# Tuning a minibinder against a DUF5615 domain-containing protein

The target's only tryptophan sat on a helix at the binding site, which also took in a lysine-rich helix and a short hairpin of two strands. The target was a DUF5615 domain-containing protein from the Microgenomates group, and the binder was an 83-residue miniprotein. Every complex described here was modelled, and every binding outcome was predicted from those models rather than measured.

Target sequence: MSKKLKFIADESLEYSIVLWLRKLNYDVIAIAEDFPSLEDERVLEKATQETRIIITNDKDFGDLIFLKQLPHKGVVLLRFRTEVVKTKIKFLKSFLKNYSNKIINKFTVIDESKIRIRKSEDS

Starting binder: NPPQFTPEEKVVGDAANGRAMHQLMREGGGEVSWADLMARWRENLKQSPLFAGWSDAELDDFIDRMLESFAHEGDPILEALEQ

Predicted complex (target, then binder):
Amino acid sequence: MSKKLKFIADESLEYSIVLWLRKLNYDVIAIAEDFPSLEDERVLEKATQETRIIITNDKDFGDLIFLKQLPHKGVVLLRFRTEVVKTKIKFLKSFLKNYSNKIINKFTVIDESKIRIRKSEDS
Amino acid sequence: NPPQFTPEEKVVGDAANGRAMHQLMREGGGEVSWADLMARWRENLKQSPLFAGWSDAELDDFIDRMLESFAHEGDPILEALEQ
């Protein structure tokens, strides 16, 4: 029920997070596996077409969403470092377990100190 | 040392975490700090008879063990790094 979200991970995302999401039974497309070198706008188009939430370390998706106002079905931006990854996974697990439907169509930023969910549409 | 807690502790701990996240998202307009989440999680645990009499340090330790269990569930690489 709650584990039917679909993600697309751009090339910036550590593979360990892709594996972790898949182990929790999320449907994850990894750009590095299937579509290497695909540009961010094309990743966003693919995610929108397939109703996938983008999960990424690349803050340039913020420019695509807020500056260019391109359509999307949700973006989760991780702002983490190698030694913080374990802590971010702990937060991400808690968040997804209890709040996963709240990230659909939202721009969510998760870093070592906080989680922020923003509405990104023309409203 | 692998995290250990009873099935009841796991259930109550998870529910307290979910309530904390929900409460803070409403209060903060979509923003939640890690520190505030842990503090609210602790407050929510205190409301359960299961954790009656637990000190803040014991509750914080329980929260840390819950978080470590998440790493074990999801990622062998992260499990290797937890030590």

In the starting model, the binder's first and third helices lay against the target's lysine-rich helix, while a short binder strand paired with the hairpin. Each round mutated the baseline, the best binder so far, and was judged against it.

## Round 1: positions 31 and 70

Carrying E to Q at position 31 and F to W at position 70, the binder formed a weaker predicted interaction than the baseline. On the binder's strand, E31 had made salt bridges with target K114 and R116, which neutral glutamine cannot form. In the third helix, F70 had packed against target K90, K93 and S94, where tryptophan may have been too bulky. The variant could not be placed confidently, so both explanations were inferences.

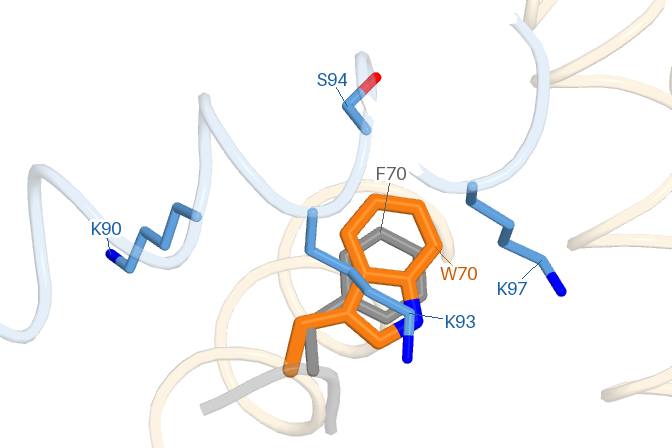
F to W at position 70 near target K90, K93, S94 and K97, with the old side chain gray, the new one orange and target residues blue. Each close-up shows one of several predicted models, with close polar atoms joined by dashes; the text follows the consensus of the predictions, so the two can differ.

## Round 2: positions 31 and 35

Predicted affinity following E to F at position 31 and A to N at position 35 turned out lower. Phenylalanine offered no charge to target K114 and R116, while A35, in the second helix, had only grazed target S113. The lost charge seemed the likelier cause, though no reliable pose emerged.

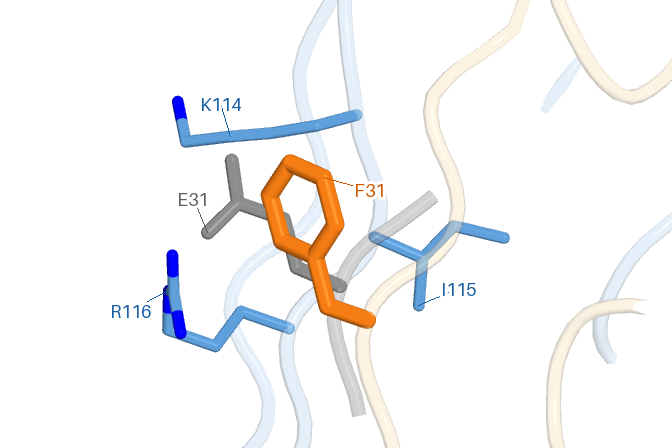
E to F at position 31, beside target K114, I115 and R116.

## Round 3: positions 31, 67, 75 and 82

Together, E to W at position 31, L to R at 67, D to N at 75 and E to D at 82 were predicted to be unfavorable for binding. The pose was again uncertain. Binder L67 and E82 had only brushed target K90 and K86, respectively, and D75 had no stable contact. Removing two acids and adding an arginine probably suited this positively charged site poorly.

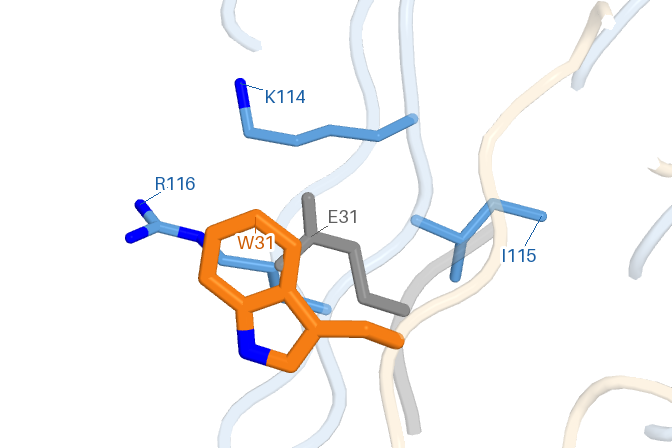
E to W at position 31, with target K114, I115 and R116.

## Round 4: positions 68, 77, 82 and 83

As a result of E to F at position 68, I to A at 77, E to R at 82 and Q to N at 83, predicted affinity was lost. Binder E68, in the third helix, had formed salt bridges with target K86 and K90. Phenylalanine could not replace them, and arginine at 82 may have repelled K86. Positions 77 and 83 had made no lasting contact, and the variant had no dependable pose.

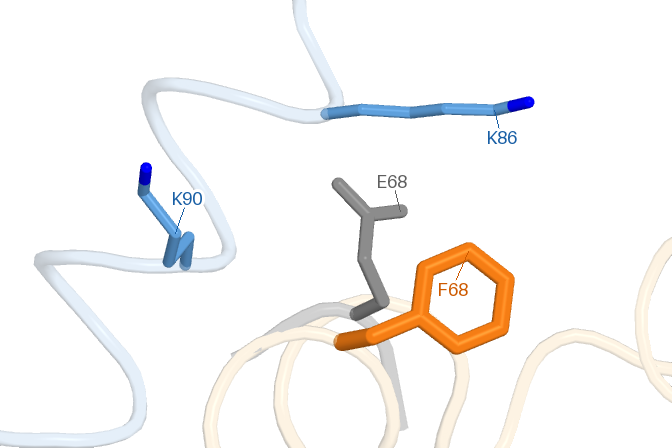
E to F at position 68, near target K86 and K90.

## Round 5: positions 74 and 81

Binding was evaluated for G to A at position 74 and L to A at position 81, which helped greatly in the prediction. Both were carried forward into a new baseline.

Binder G74 had skimmed target W20 and K23, whereas A74 lightly touched K86 and I89. Position 81 made no consistent contact in either form. Elsewhere, binder E73 gained a hydrogen bond to target W20, D75 a salt bridge with target K86, and W34 packing against target S94. Alanine favors a helix more than glycine does, so it may have steadied the third helix and reseated it, although the two mutations were not tested apart.

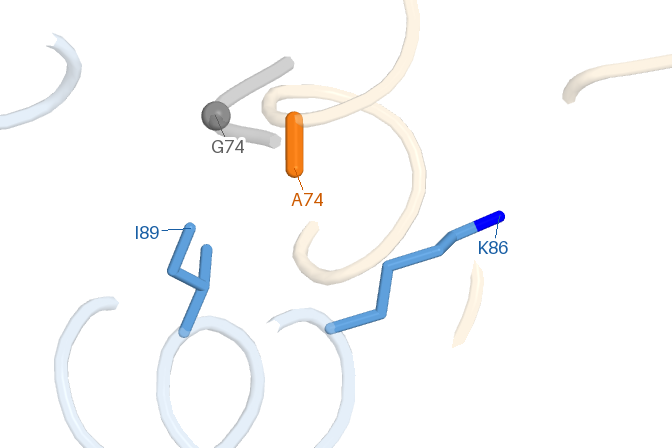
G to A at position 74 beside target K86 and I89, with the old binder laid onto the new pose.

## Round 6: positions 73 and 77

Carrying E to D at position 73 and I to V at position 77, the binder formed a much weaker predicted interaction. Each mutation removed one carbon from a third-helix side chain. D73 kept the salt bridge with target K93 but lost its packing there and the hydrogen bond to W20. In this baseline, I77 had packed on target S16, L19 and W20, whereas V77 reached only L19. Length apparently mattered even when chemistry was conserved.

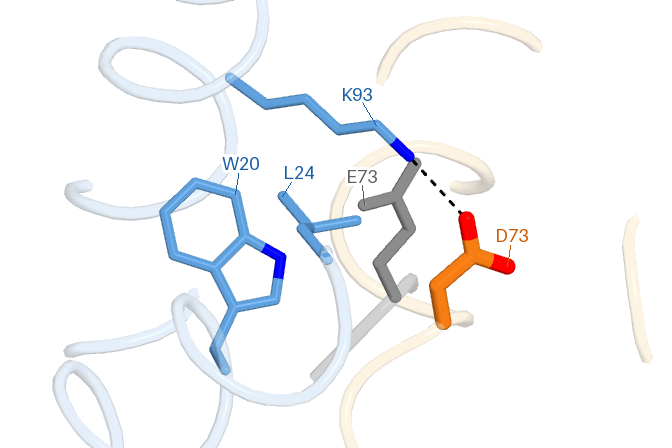
E to D at position 73, with target W20, L24 and K93.

## Round 7: positions 18, 21, 73 and 76

Predicted affinity following G to E at position 18, M to I at 21, E to A at 73 and P to D at 76 turned out far lower. The model could not settle on a pose. In the first helix, M21 had packed on target F95, N98, Y99 and I115, a largely nonpolar patch that branched isoleucine might fit less well. Alanine at 73 could neither bond to target W20 nor pair with K93. Binder G18 and P76 had been marginal contacts.

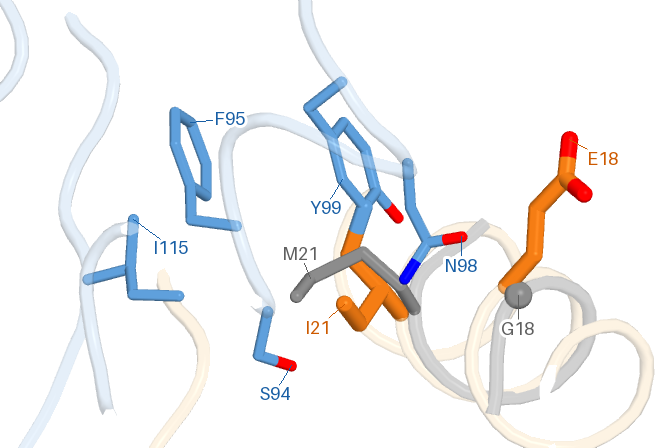
M to I at position 21 and G to E at position 18, near target S94, F95, N98, Y99 and I115.

## Round 8: positions 70 and 73

The pairing of F to M at position 70 with E to D at position 73 was predicted to be strongly unfavorable. M70 still packed on target K93 and S94 and made a backbone hydrogen bond with K93, but lost the ring's contact with K97. D73 again retained only its salt bridge. Binder L67 also came away from target K90, and I77 from target S16, suggesting a looser third helix.

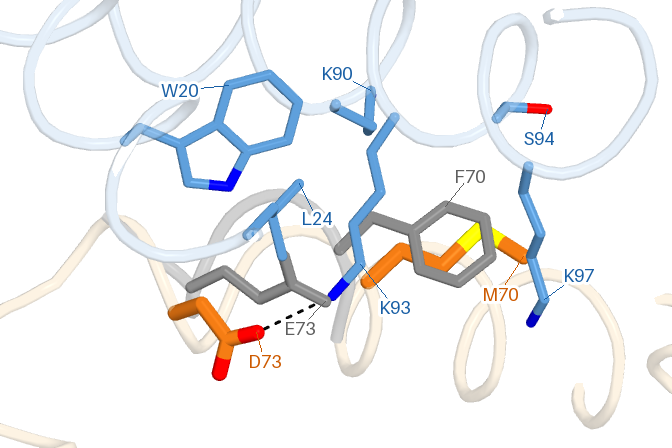
F to M at position 70 and E to D at position 73, with target W20, L24, K90, K93, S94 and K97.

## Round 9: positions 17, 25, 71 and 77

As a result of N to H at position 17, M to F at 25, A to G at 71 and I to A at 77, predicted affinity fell. The first helix gained contacts: H17 hydrogen-bonded to target S94 and N98, and F25 added target F95 to its packing, although neighboring M21 lost F95 and N98. In the third helix, G71 no longer packed on target K86, A77 lost its hold around target W20, and D75 lost its salt bridge. The losses plausibly outweighed the gains.

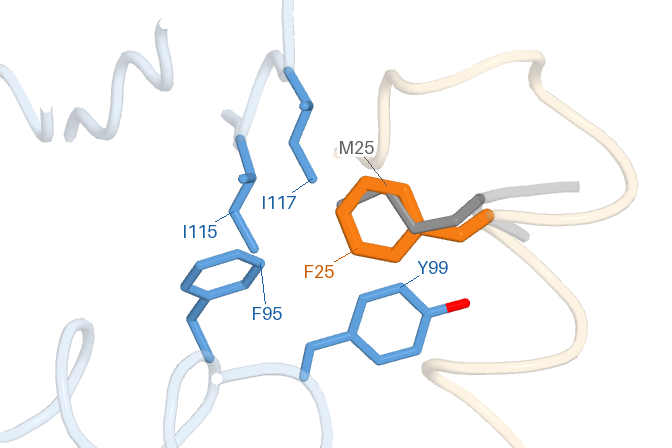
M to F at position 25, against target F95, Y99, I115 and I117.

## Round 10: positions 14, 33, 73 and 77

Binding was evaluated for D to E at position 14, S to A at 33, E to Y at 73 and I to A at 77, which hurt severely in the prediction. No trustworthy pose resulted. Position 14, which had paired with target K97, stayed acidic, and S33 had only skirted the hairpin. Losing the charge at 73 and the bulk at 77, both facing target W20, was the more probable cause.

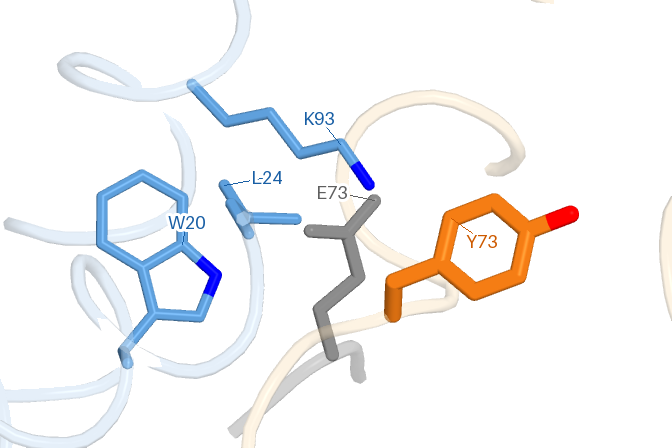
E to Y at position 73, near target W20, L24 and K93.

## Round 11: positions 34 and 70

Carrying W to Y at position 34 and F to Q at position 70, the binder formed a far weaker predicted interaction. From the second helix, W34 had packed on target F91, S94 and residues E112 through I115, and had hydrogen-bonded to the backbones of D111 and S113. Tyrosine's smaller ring probably could not fill that space, while glutamine removed the flat surface that F70 laid against the target's lysines. The new pose was too uncertain to apportion blame.

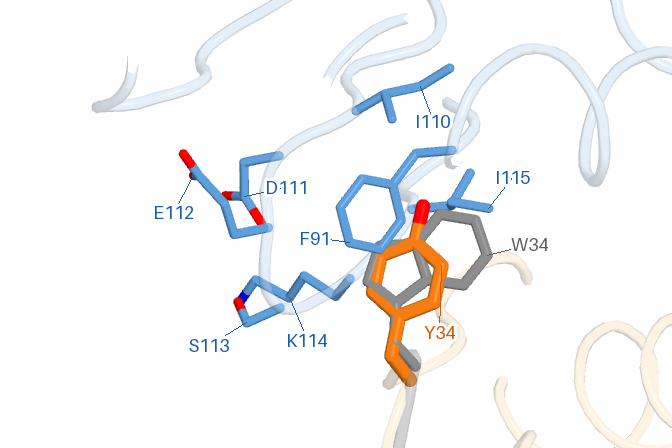
W to Y at position 34, with target F91 and I110 through I115.

## Round 12: positions 17, 28, 35 and 66

Predicted affinity following N to H at position 17, G to N at 28, A to P at 35 and M to Y at 66 turned out higher. All four entered the baseline.

Binder N17 had only grazed target S94, K97 and N98. H17, whose ring can both donate and accept hydrogen bonds, bonded to S94, its backbone and N98, and packed on S94. Binder P35 brushed target S113, N28 and Y66 made no stable contact, and M21 lost its packing on target N98. Histidine offered the clearest explanation, but it was never isolated and had also been present in the setback of round 9.

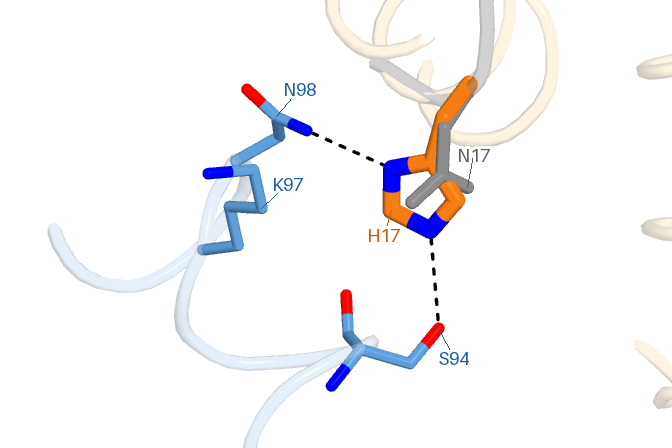
N to H at position 17, beside target S94, K97 and N98.

## Round 13: positions 17, 21, 67 and 77

Combined, H to A at position 17, M to Q at 21, L to F at 67 and I to L at 77 were predicted to be highly unfavorable. Alanine could not make the histidine's hydrogen bonds, and glutamine brought a polar group to target F95, Y99 and I115. The other mutations reshaped side chains that had packed on target K90 and around W20. With the pose uncertain, any could have contributed.

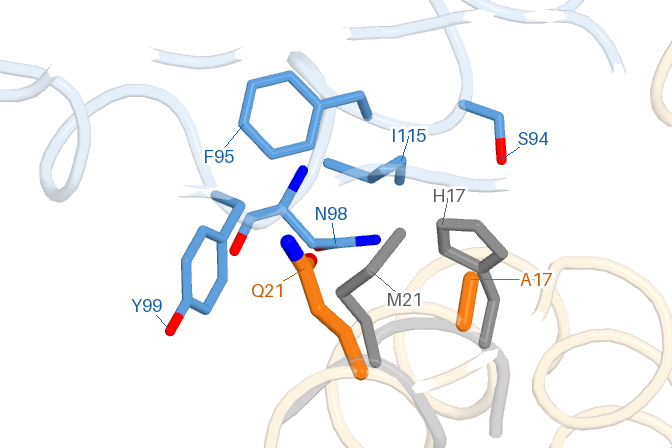
M to Q at position 21 and H to A at position 17 near target S94, F95, N98, Y99 and I115, with the variant laid onto the earlier design's pose.

## Round 14: positions 14, 31, 72 and 73

As a result of D to N at position 14, E to K at 31, H to S at 72 and E to D at 73, much predicted affinity was lost. The variant could not be positioned reliably. It removed the acid paired with target K97, set a positive charge opposite target K114, and shortened the side chain that had reached target W20. Binder H72 had scarcely met target K86 and probably mattered less.

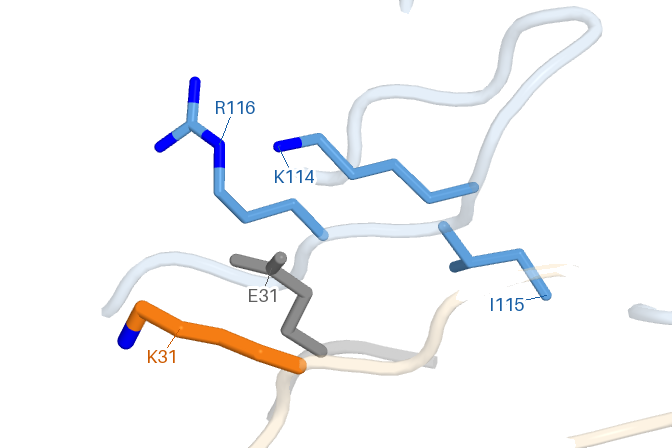
E to K at position 31 near target K114, I115 and R116, with the variant laid onto the earlier design's pose.

## Round 15: positions 18 and 25

Binding was evaluated for G to Y at position 18 and M to L at position 25, which hurt in the prediction. Y18 added packing on target N98 and Y99, and binder I77 picked up target K23. However, L25 kept only Y99 and I117, giving up target F95 and I115. Methionine's longer reach into this nonpolar patch may have been worth more than the added contacts.

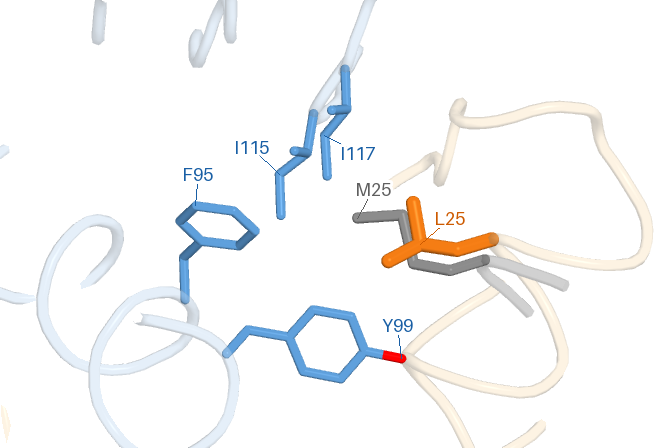
M to L at position 25, against target F95, Y99, I115 and I117.

## Round 16: positions 31 and 74

Carrying E to N at position 31 and A to G at position 74, the binder formed a much weaker predicted interaction. N31 lost the salt bridge with target K114 and only brushed the hairpin. G74 lay near target W20 again. Binder E73 gained packing on target L24 but lost its W20 hydrogen bond and K93 packing, and D75 parted from target K86. This undid two gains of round 5, supporting the idea that A74 seated the helix.

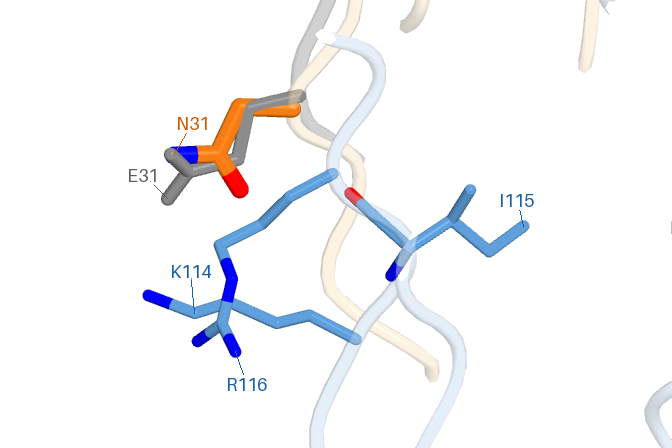
E to N at position 31, beside target K114, I115 and R116.

## Round 17: positions 26 and 41

Predicted affinity following R to E at position 26 and W to F at position 41 turned out higher, and both joined the baseline. Neither position, in the first and second helices respectively, touched the target consistently before or after. Binder A74 gained packing on target K86, while H17 lost its bond to the backbone of target S94. These contacts did not explain the gain, though a more negative binder may have suited the basic site.

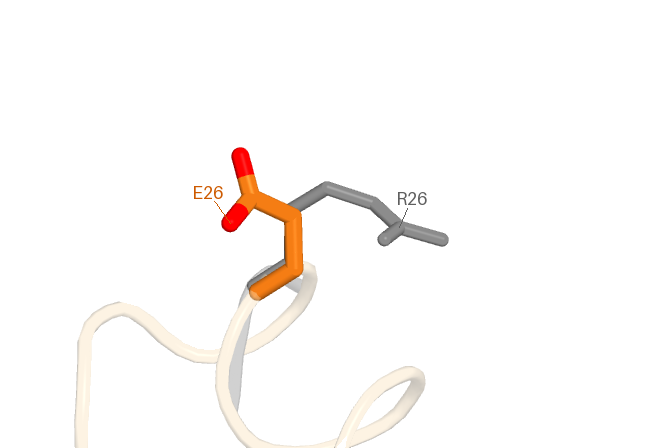
R to E at position 26, with no target residue close enough to be drawn.

## Round 18: positions 21 and 68

Together, M to Q at position 21 and E to N at position 68 were predicted to be very unfavorable. Q21 made hydrogen bonds with target S94, N98 and Y99 but stopped packing on F95 and I115. N68 traded a salt bridge with target K90 for a hydrogen bond, and binder A71, E73 and A74 all lost packing on the lysine-rich helix. New hydrogen bonds apparently did not repay the lost nonpolar contact and charge pairing.

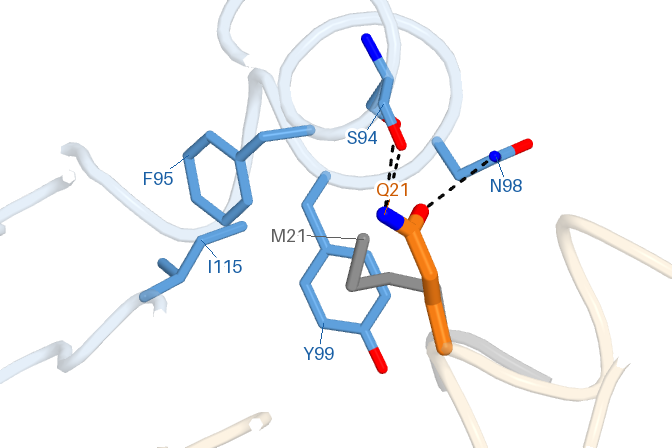
M to Q at position 21, with target S94, F95, N98, Y99 and I115.

## Round 19: positions 37 and 70

As a result of L to H at position 37 and F to Q at position 70, predicted affinity dropped sharply, and no convincing pose remained. Binder L37, in the second helix, had only grazed target S94, though a polar replacement could have disturbed the fold. F70 had packed across target K90, K93, S94 and K97. Lysines have long nonpolar stems, which probably suited a phenyl ring better than an amide.

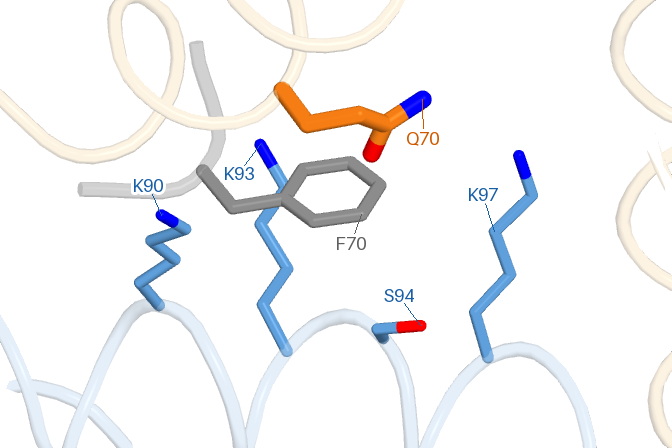
F to Q at position 70, near target K90, K93, S94 and K97.

## The best design and what the target wanted

The best design came from round 17 and also carried the mutations of rounds 5 and 12. Its modelled interface was confident, and it was predicted to bind far better than the starting binder.

Final binder: NPPQFTPEEKVVGDAAHGRAMHQLMEENGGEVSWPDLMARFRENLKQSPLFAGWSDAELDDFIDRYLESFAHEADPILEAAEQ

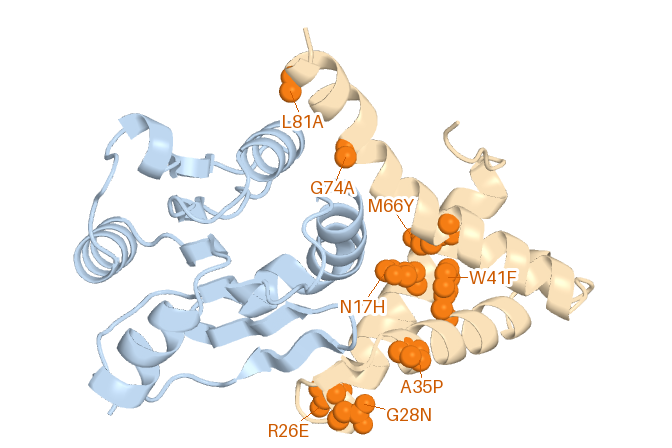
The whole final complex, with the target pale blue, the binder pale orange and side chains that differ from the start shown as orange spheres.

Mutations always came in groups, so preferences at single positions remained inferences. The predictions favored binder acids facing the target's basic residues: D14 at K97, E31 at K114 and R116, E68 at K90, and D75 at K86. At position 73 they favored glutamate, long enough to engage both target K93 and W20.

For packing, they favored binder M21 and M25 on the patch formed by target F95, Y99 and I115, W34 between target F91 and the hairpin, F70 across the lysine stems, and I77 against target L19 and W20. Binder H17 supplied hydrogen bonds to target S94 and N98, A74 appeared to seat the third helix, and the backbones of G30 and V32 paired with target I117 and I115.

The changes to avoid, according to the predictions, were neutralizing or reversing the interface acids, shortening positions 73 and 77, putting glycine at 71 or 74, and replacing the nonpolar anchors, whether with polar residues or with seemingly conservative ones.